Interviewer: The target is a TusA-related sulfurtransferase: MITMSESISPDETVDSRGAACPGPLMDLIGKVQDADPGTVIELQTSDSGSKGDVPEWIDEAGHELLDTVEHDDYWSIYVEKTD

The starting binder is a nanobody, numbered sequentially along its chain: QVQLQESGGGLVQPGGSLRLSCAASGFTGRFSAMSWVRQAPGEGREWVSSIVSPFDAPYYADSVKGRFTIARDNVKNTLYLLMDSLKSDDTAVYYCAKANLGYLRVEYMQYWGQGTQVTVSS

Predicted structure:
Amino acid sequence: MITMSESISPDETVDSRGAACPGPLMDLIGKVQDADPGTVIELQTSDSGSKGDVPEWIDEAGHELLDTVEHDDYWSIYVEKTD
Amino acid sequence: QVQLQESGGGLVQPGGSLRLSCAASGFTGRFSAMSWVRQAPGEGREWVSSIVSPFDAPYYADSVKGRFTIARDNVKNTLYLLMDSLKSDDTAVYYCAKANLGYLRVEYMQYWGQGTQVTVSS
């Protein structure tokens, strides 16, 4: 065991910091549409509404929420496309 | 079971207006996109406009921005397309379509109505 923050290396990063709801979720949806199954996507959002809505969308879509990492001014949400 | 039925198409002169309606039922889940897609004779399907639940966020193709307005009446479960400043190249069959989960690409639209004809002609 080395460091606590090394666990996930995303295949794609979607930077939606500064965007208001529903912008960050819609950016994630667009990326998921283009990705192959098994792709790990990091969504970066500073919007608290999106931080709540994105995990709910991931669950409804049947993808896997891998982690939510809180930074000082934003969140990183890691999702794996399952299909 | 999702069911979609369009109405309100017709013949209109250039510069005219028309309102399309789509009666919708059978929806489940929190996230979805309702869309208008059109197809002119001999052409592929062209995305026109979408509204994404639960946000009621509207999206428009560049070709219709400023002329068309999408709206949803959640009490009547009806999707509308208000078309203003119609041009001859707006002539097409207009379809109401639904995608689960808020997908906006035509390839992800799972449910389709029968279509309503809009003809813009002098």

All structures and binding outcomes here are computed predictions, unconfirmed by measurement.

Can you help me understand how Leu101Pro in the binder affects recognition of the target?

Designer: Predicted recognition improves. In the binder's CDR3 loop, proline keeps leucine's backbone hydrogen bond to target Trp57 and its packing against Trp57 and Ala61, though not Glu60. Nearby, binder Tyr103 gains a hydrogen bond to target His63, while binder Leu104 and Arg105 gain backbone hydrogen bonds with target Gln33. Proline may stiffen the loop in a useful shape. This candidate becomes the baseline.

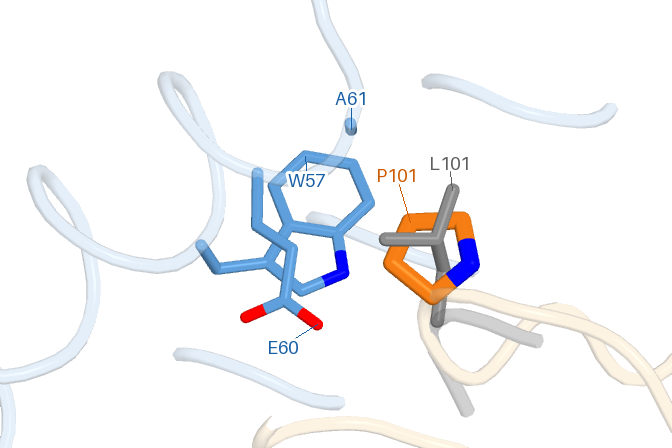
Leu101Pro, with the old side chain gray, the new one orange, and target Trp57, Glu60 and Ala61 blue. In every panel, a dashed line is a polar contact in that particular model; a bond that most other predictions lack is treated as absent in the text.

Interviewer: Up, down or flat: what does Tyr108Ser do to binding?

Designer: Down, in the prediction. This CDR3 tyrosine rests against target Gln33 and hydrogen-bonds to its backbone and to target Lys81. Serine still bonds to Gln33, but seems too short to supply the packing or reach Lys81. Tyrosine stays.

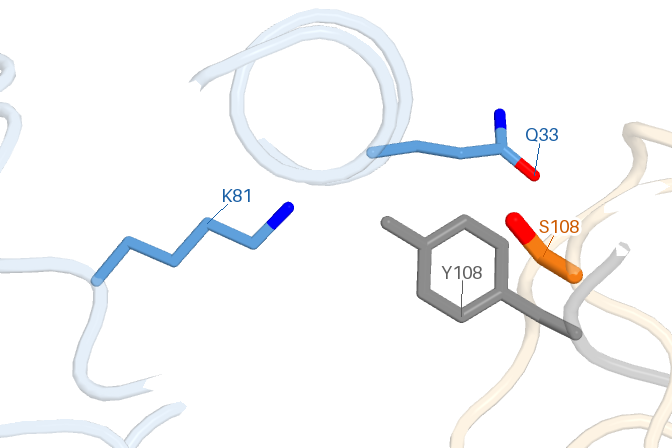
Tyr108Ser beside target Gln33 and Lys81.

Interviewer: Where does Tyr59Met with Leu104Thr land relative to the baseline?

Designer: Below it, as modelled. Binder Tyr59 in CDR2 and Leu104 in CDR3 both lie against target Met26. The new methionine only grazes it, and threonine trades that contact for another hydrogen bond to target Gln33. Losing hydrophobic cover on Met26 may be the cost, but neither change can be blamed alone.

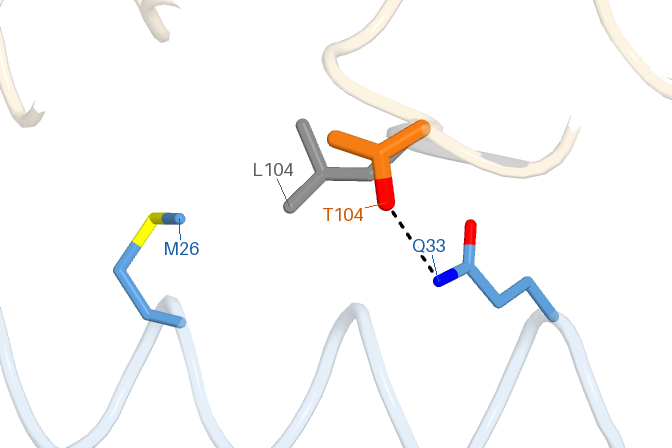
Leu104Thr beside target Met26 and Gln33.

Interviewer: How does Tyr103Leu alter recognition?

Designer: It is predicted to worsen sharply. In CDR3, tyrosine packs against target Ile29, Gln33 and Trp57 and hydrogen-bonds to His63. Leucine has neither the ring nor the hydroxyl, which may explain the loss, but this candidate has no reliable bound structure to inspect.

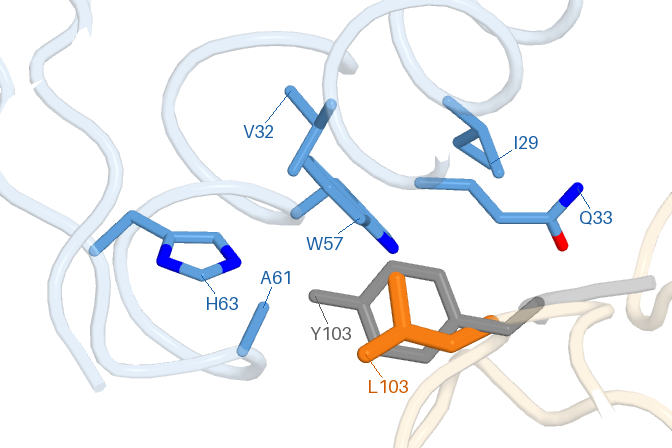
Tyr103Leu among target Ile29, Gln33, Trp57 and His63.

Interviewer: Does Phe55Ile with Tyr59Pro do anything to binding?

Designer: Yes, it greatly weakens predicted binding. In CDR2, Phe55 covers target Cys21, Pro22, Leu25 and Asp53, while binder Tyr59 meets target Met26. With both rings gone, the binder cannot be placed with confidence. Lost packing or a backbone strained by proline could each contribute.

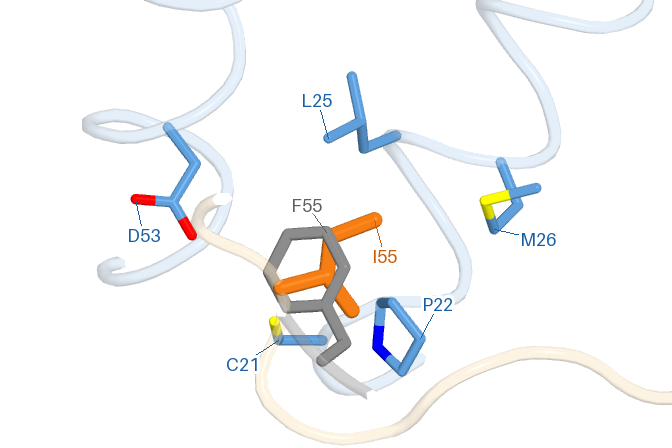
Phe55Ile near target Cys21, Pro22, Leu25, Met26 and Asp53.

Interviewer: Would Phe31His be preferred over the baseline?

Designer: No, the baseline is expected to bind far better. Phe31 in CDR1 sits against target Leu25, Glu56, Trp57 and Glu60, with a backbone hydrogen bond to Glu60. Histidine yields no trustworthy arrangement. Its smaller, more polar ring probably suits the leucine and tryptophan surface poorly.

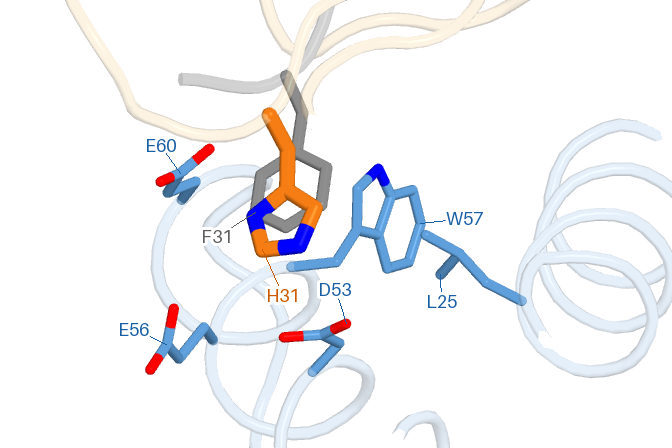
Phe31His among target Leu25, Glu56, Trp57 and Glu60.

Interviewer: Could you explain the effect of Tyr103His on recognition?

Designer: Recognition suffers badly in the prediction. Histidine is aromatic and can hydrogen-bond, yet no dependable complex emerges. Since leucine also fares poorly, I infer that this site favors tyrosine's combination of a broad ring against target Trp57 and the reach to His63.

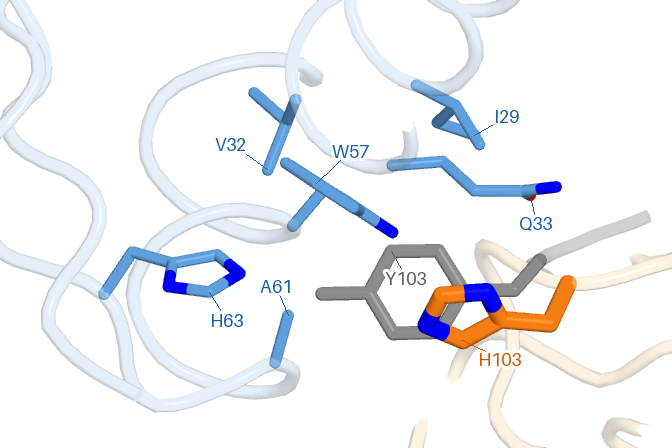
Tyr103His among target Ile29, Gln33, Trp57 and His63.

Interviewer: Is binding up, down or flat with Phe55Tyr?

Designer: About flat, as computed. Tyrosine preserves the ring's packing and adds a hydrogen bond to target Asp53, while binder Arg30 loses packing against target Glu56. A new hydrogen bond need not pay, because its partners must give up bonds to water. The baseline keeps phenylalanine.

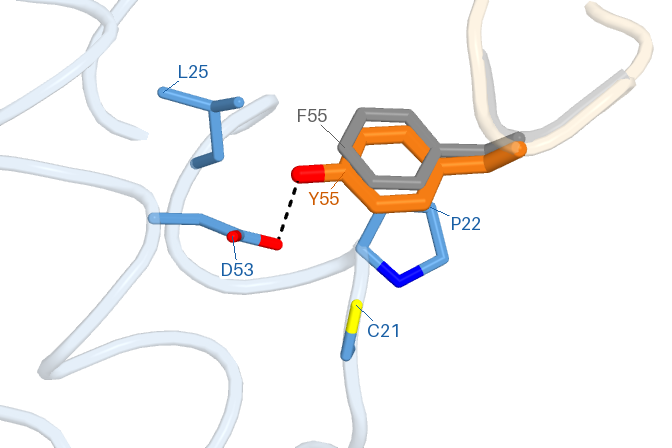
Phe55Tyr beside target Cys21, Pro22, Leu25 and Asp53.

Interviewer: Where does Gly102Leu with Leu104Ile stand against the baseline?

Designer: Above it, by prediction. In CDR3, Gly102 hardly reaches target Ile29, whereas leucine packs against it and makes a backbone hydrogen bond to target Trp57. Binder Ile104 retains the contacts with target Met26 and Gln33. The neighbors adjust: binder Pro101 lets go of Trp57, binder Tyr103 leaves Ile29, and binder Phe31 picks up target Asp53. Both changes enter the baseline, though this comparison cannot divide the credit.

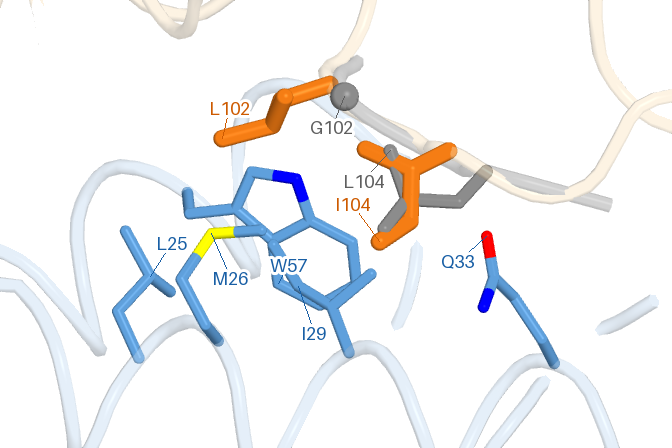
Gly102Leu and Leu104Ile with target Met26, Ile29, Gln33 and Trp57.

Interviewer: How does the reversal, Leu102Gly, alter recognition?

Designer: Modelled recognition becomes much worse. Packing against target Ile29 fades, and although binder Pro101 recovers its contacts with target Trp57, that does not compensate. Because binder Ile104 is still present, this isolates Leu102 and suggests it drives the pair's gain, probably by covering a hydrophobic patch. Leucine stays.

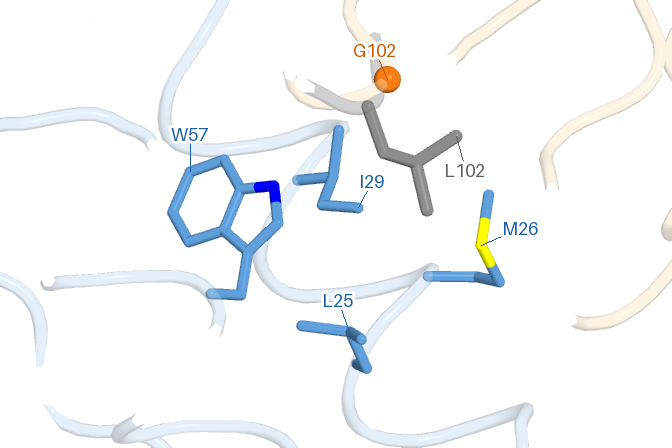
Leu102Gly near target Leu25, Met26, Ile29 and Trp57.

Interviewer: Does Phe55Pro affect binding at all?

Designer: Yes, predicted binding weakens. Of the ring's target partners, proline keeps only Pro22. Binder Val52 and Ala57 also settle against Pro22, but apparently cannot replace the broad aromatic contact, and binder Phe31 loses its backbone hydrogen bond to target Glu60.

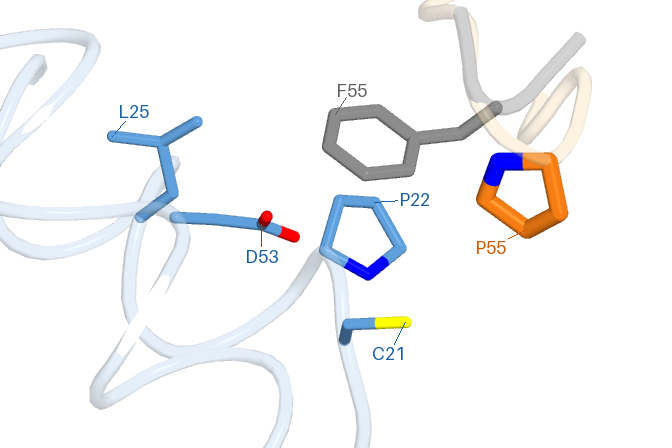
Phe55Pro beside target Cys21, Pro22, Leu25 and Asp53.

Interviewer: Would Gly29Pro with Tyr108Val be preferred for engaging the target?

Designer: No, its computed binding is far worse. At binder position 29 in CDR1, proline only brushes target Glu60, as glycine does. Valine loses tyrosine's contacts with target Gln33 and Lys81, and binder Arg105 loses its backbone bond with Gln33. The visible damage is in CDR3, but the proline may contribute too.

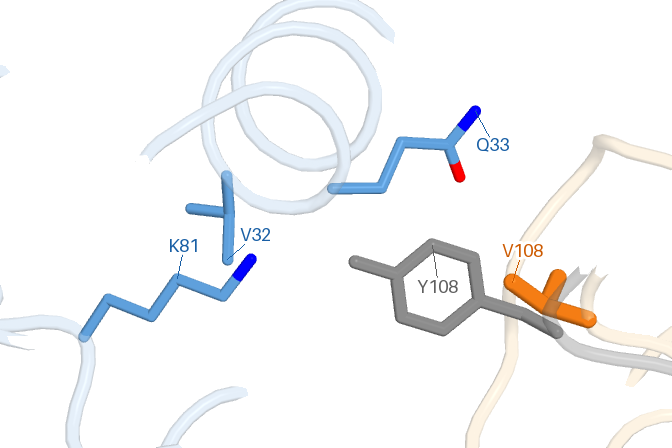
Tyr108Val near target Val32, Gln33 and Lys81.

Interviewer: I wonder what Tyr108His does to recognition.

Designer: It suffers, according to the prediction. Histidine still leans on target Gln33 but lacks the hydrogen bond to target Lys81. Serine and valine lack it too, which suggests that the reach of tyrosine's hydroxyl matters.

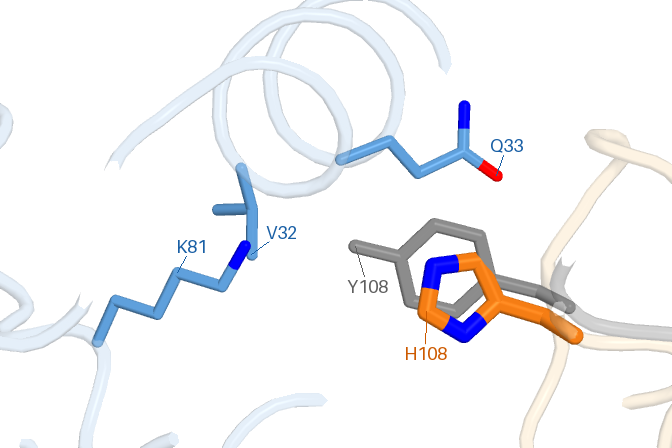
Tyr108His near target Val32, Gln33 and Lys81.

Interviewer: Up, down or flat for Gly29Ser?

Designer: Up, as predicted. Both glycine and serine merely skim target Glu60, so the contacts do not explain the gain. Serine joins the baseline.

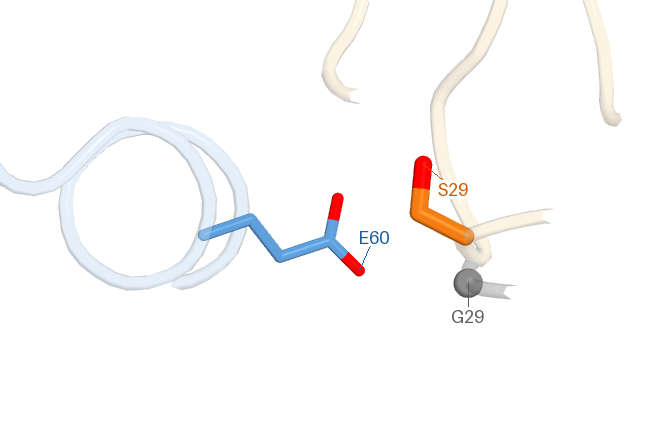
Gly29Ser beside target Glu60.

Interviewer: Where does Ser29Phe with Asn100Asp land?

Designer: Far below the baseline in predicted binding. Binder Ser29 scarcely meets target Glu60, and Asn100 in CDR3 has no consistent target partner, yet the candidate cannot be positioned reliably. Added bulk or a negative charge facing an acidic target surface might be responsible, but the contacts cannot say.

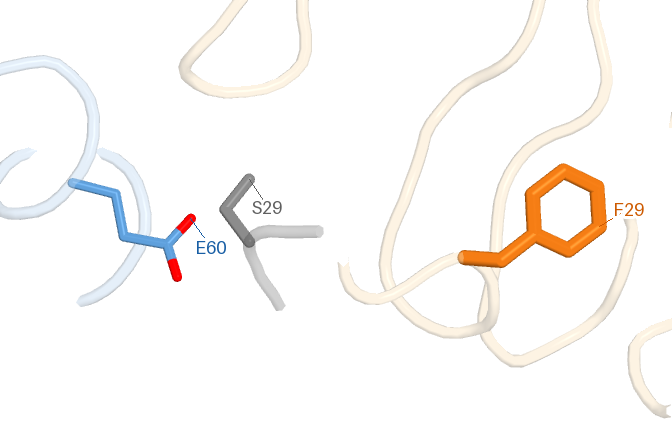
Ser29Phe near target Glu60, with the candidate laid onto the baseline's pose.

Interviewer: How does Phe55Ile on its own alter recognition?

Designer: Predicted recognition worsens greatly. Isoleucine keeps target Cys21 and Pro22 but loses Leu25, and binder Arg30 loses its backbone hydrogen bond to target Glu60. So this change is costly even without Tyr59Pro. Hydrophobicity alone seems insufficient here, and since the smaller proline causes a milder drop from its own baseline, shape probably matters as well as size.

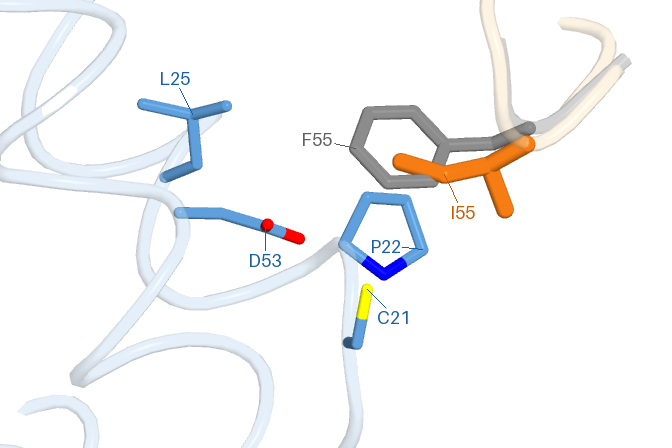
Phe55Ile beside target Cys21, Pro22, Leu25 and Asp53.

Interviewer: Which design comes out best overall?

Designer: The one carrying Gly29Ser, Leu101Pro, Gly102Leu and Leu104Ile. It is predicted to bind far better than the starting nanobody, with a confidently modelled interface: QVQLQESGGGLVQPGGSLRLSCAASGFTSRFSAMSWVRQAPGEGREWVSSIVSPFDAPYYADSVKGRFTIARDNVKNTLYLLMDSLKSDDTAVYYCAKANPLYIRVEYMQYWGQGTQVTVSS

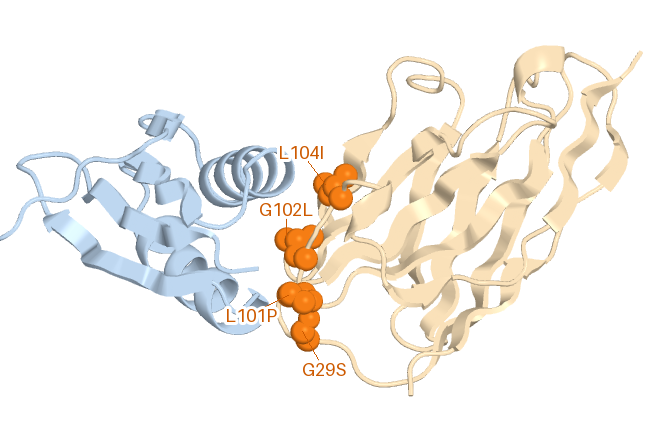
The final complex, with the target pale blue, the binder pale orange and the side chains that differ from the start as orange spheres.

Interviewer: What does this target want from a binder?

Designer: The predictions favor aromatic and hydrophobic side chains against its largely helical face. That means phenylalanine at binder position 31 against target Leu25 and Trp57, phenylalanine or tyrosine at 55 over target Cys21, Pro22 and Leu25, and leucine at 102 against target Ile29. Binder positions 103 and 108 favor tyrosines, which pack while reaching target His63 and Lys81 respectively. Proline at 101 and serine at 29 also help, perhaps through loop shape.

Leucine or isoleucine at binder position 104 covers target Met26. Binder Arg30 forms salt bridges with target Asp53 and Glu56, and binder Arg105 with target Asp34, though no candidate tests those arginines.

The predictions disfavor replacing the contact rings with aliphatic or small side chains, using histidine at binder positions 31, 103 or 108, and leaving glycine at 102.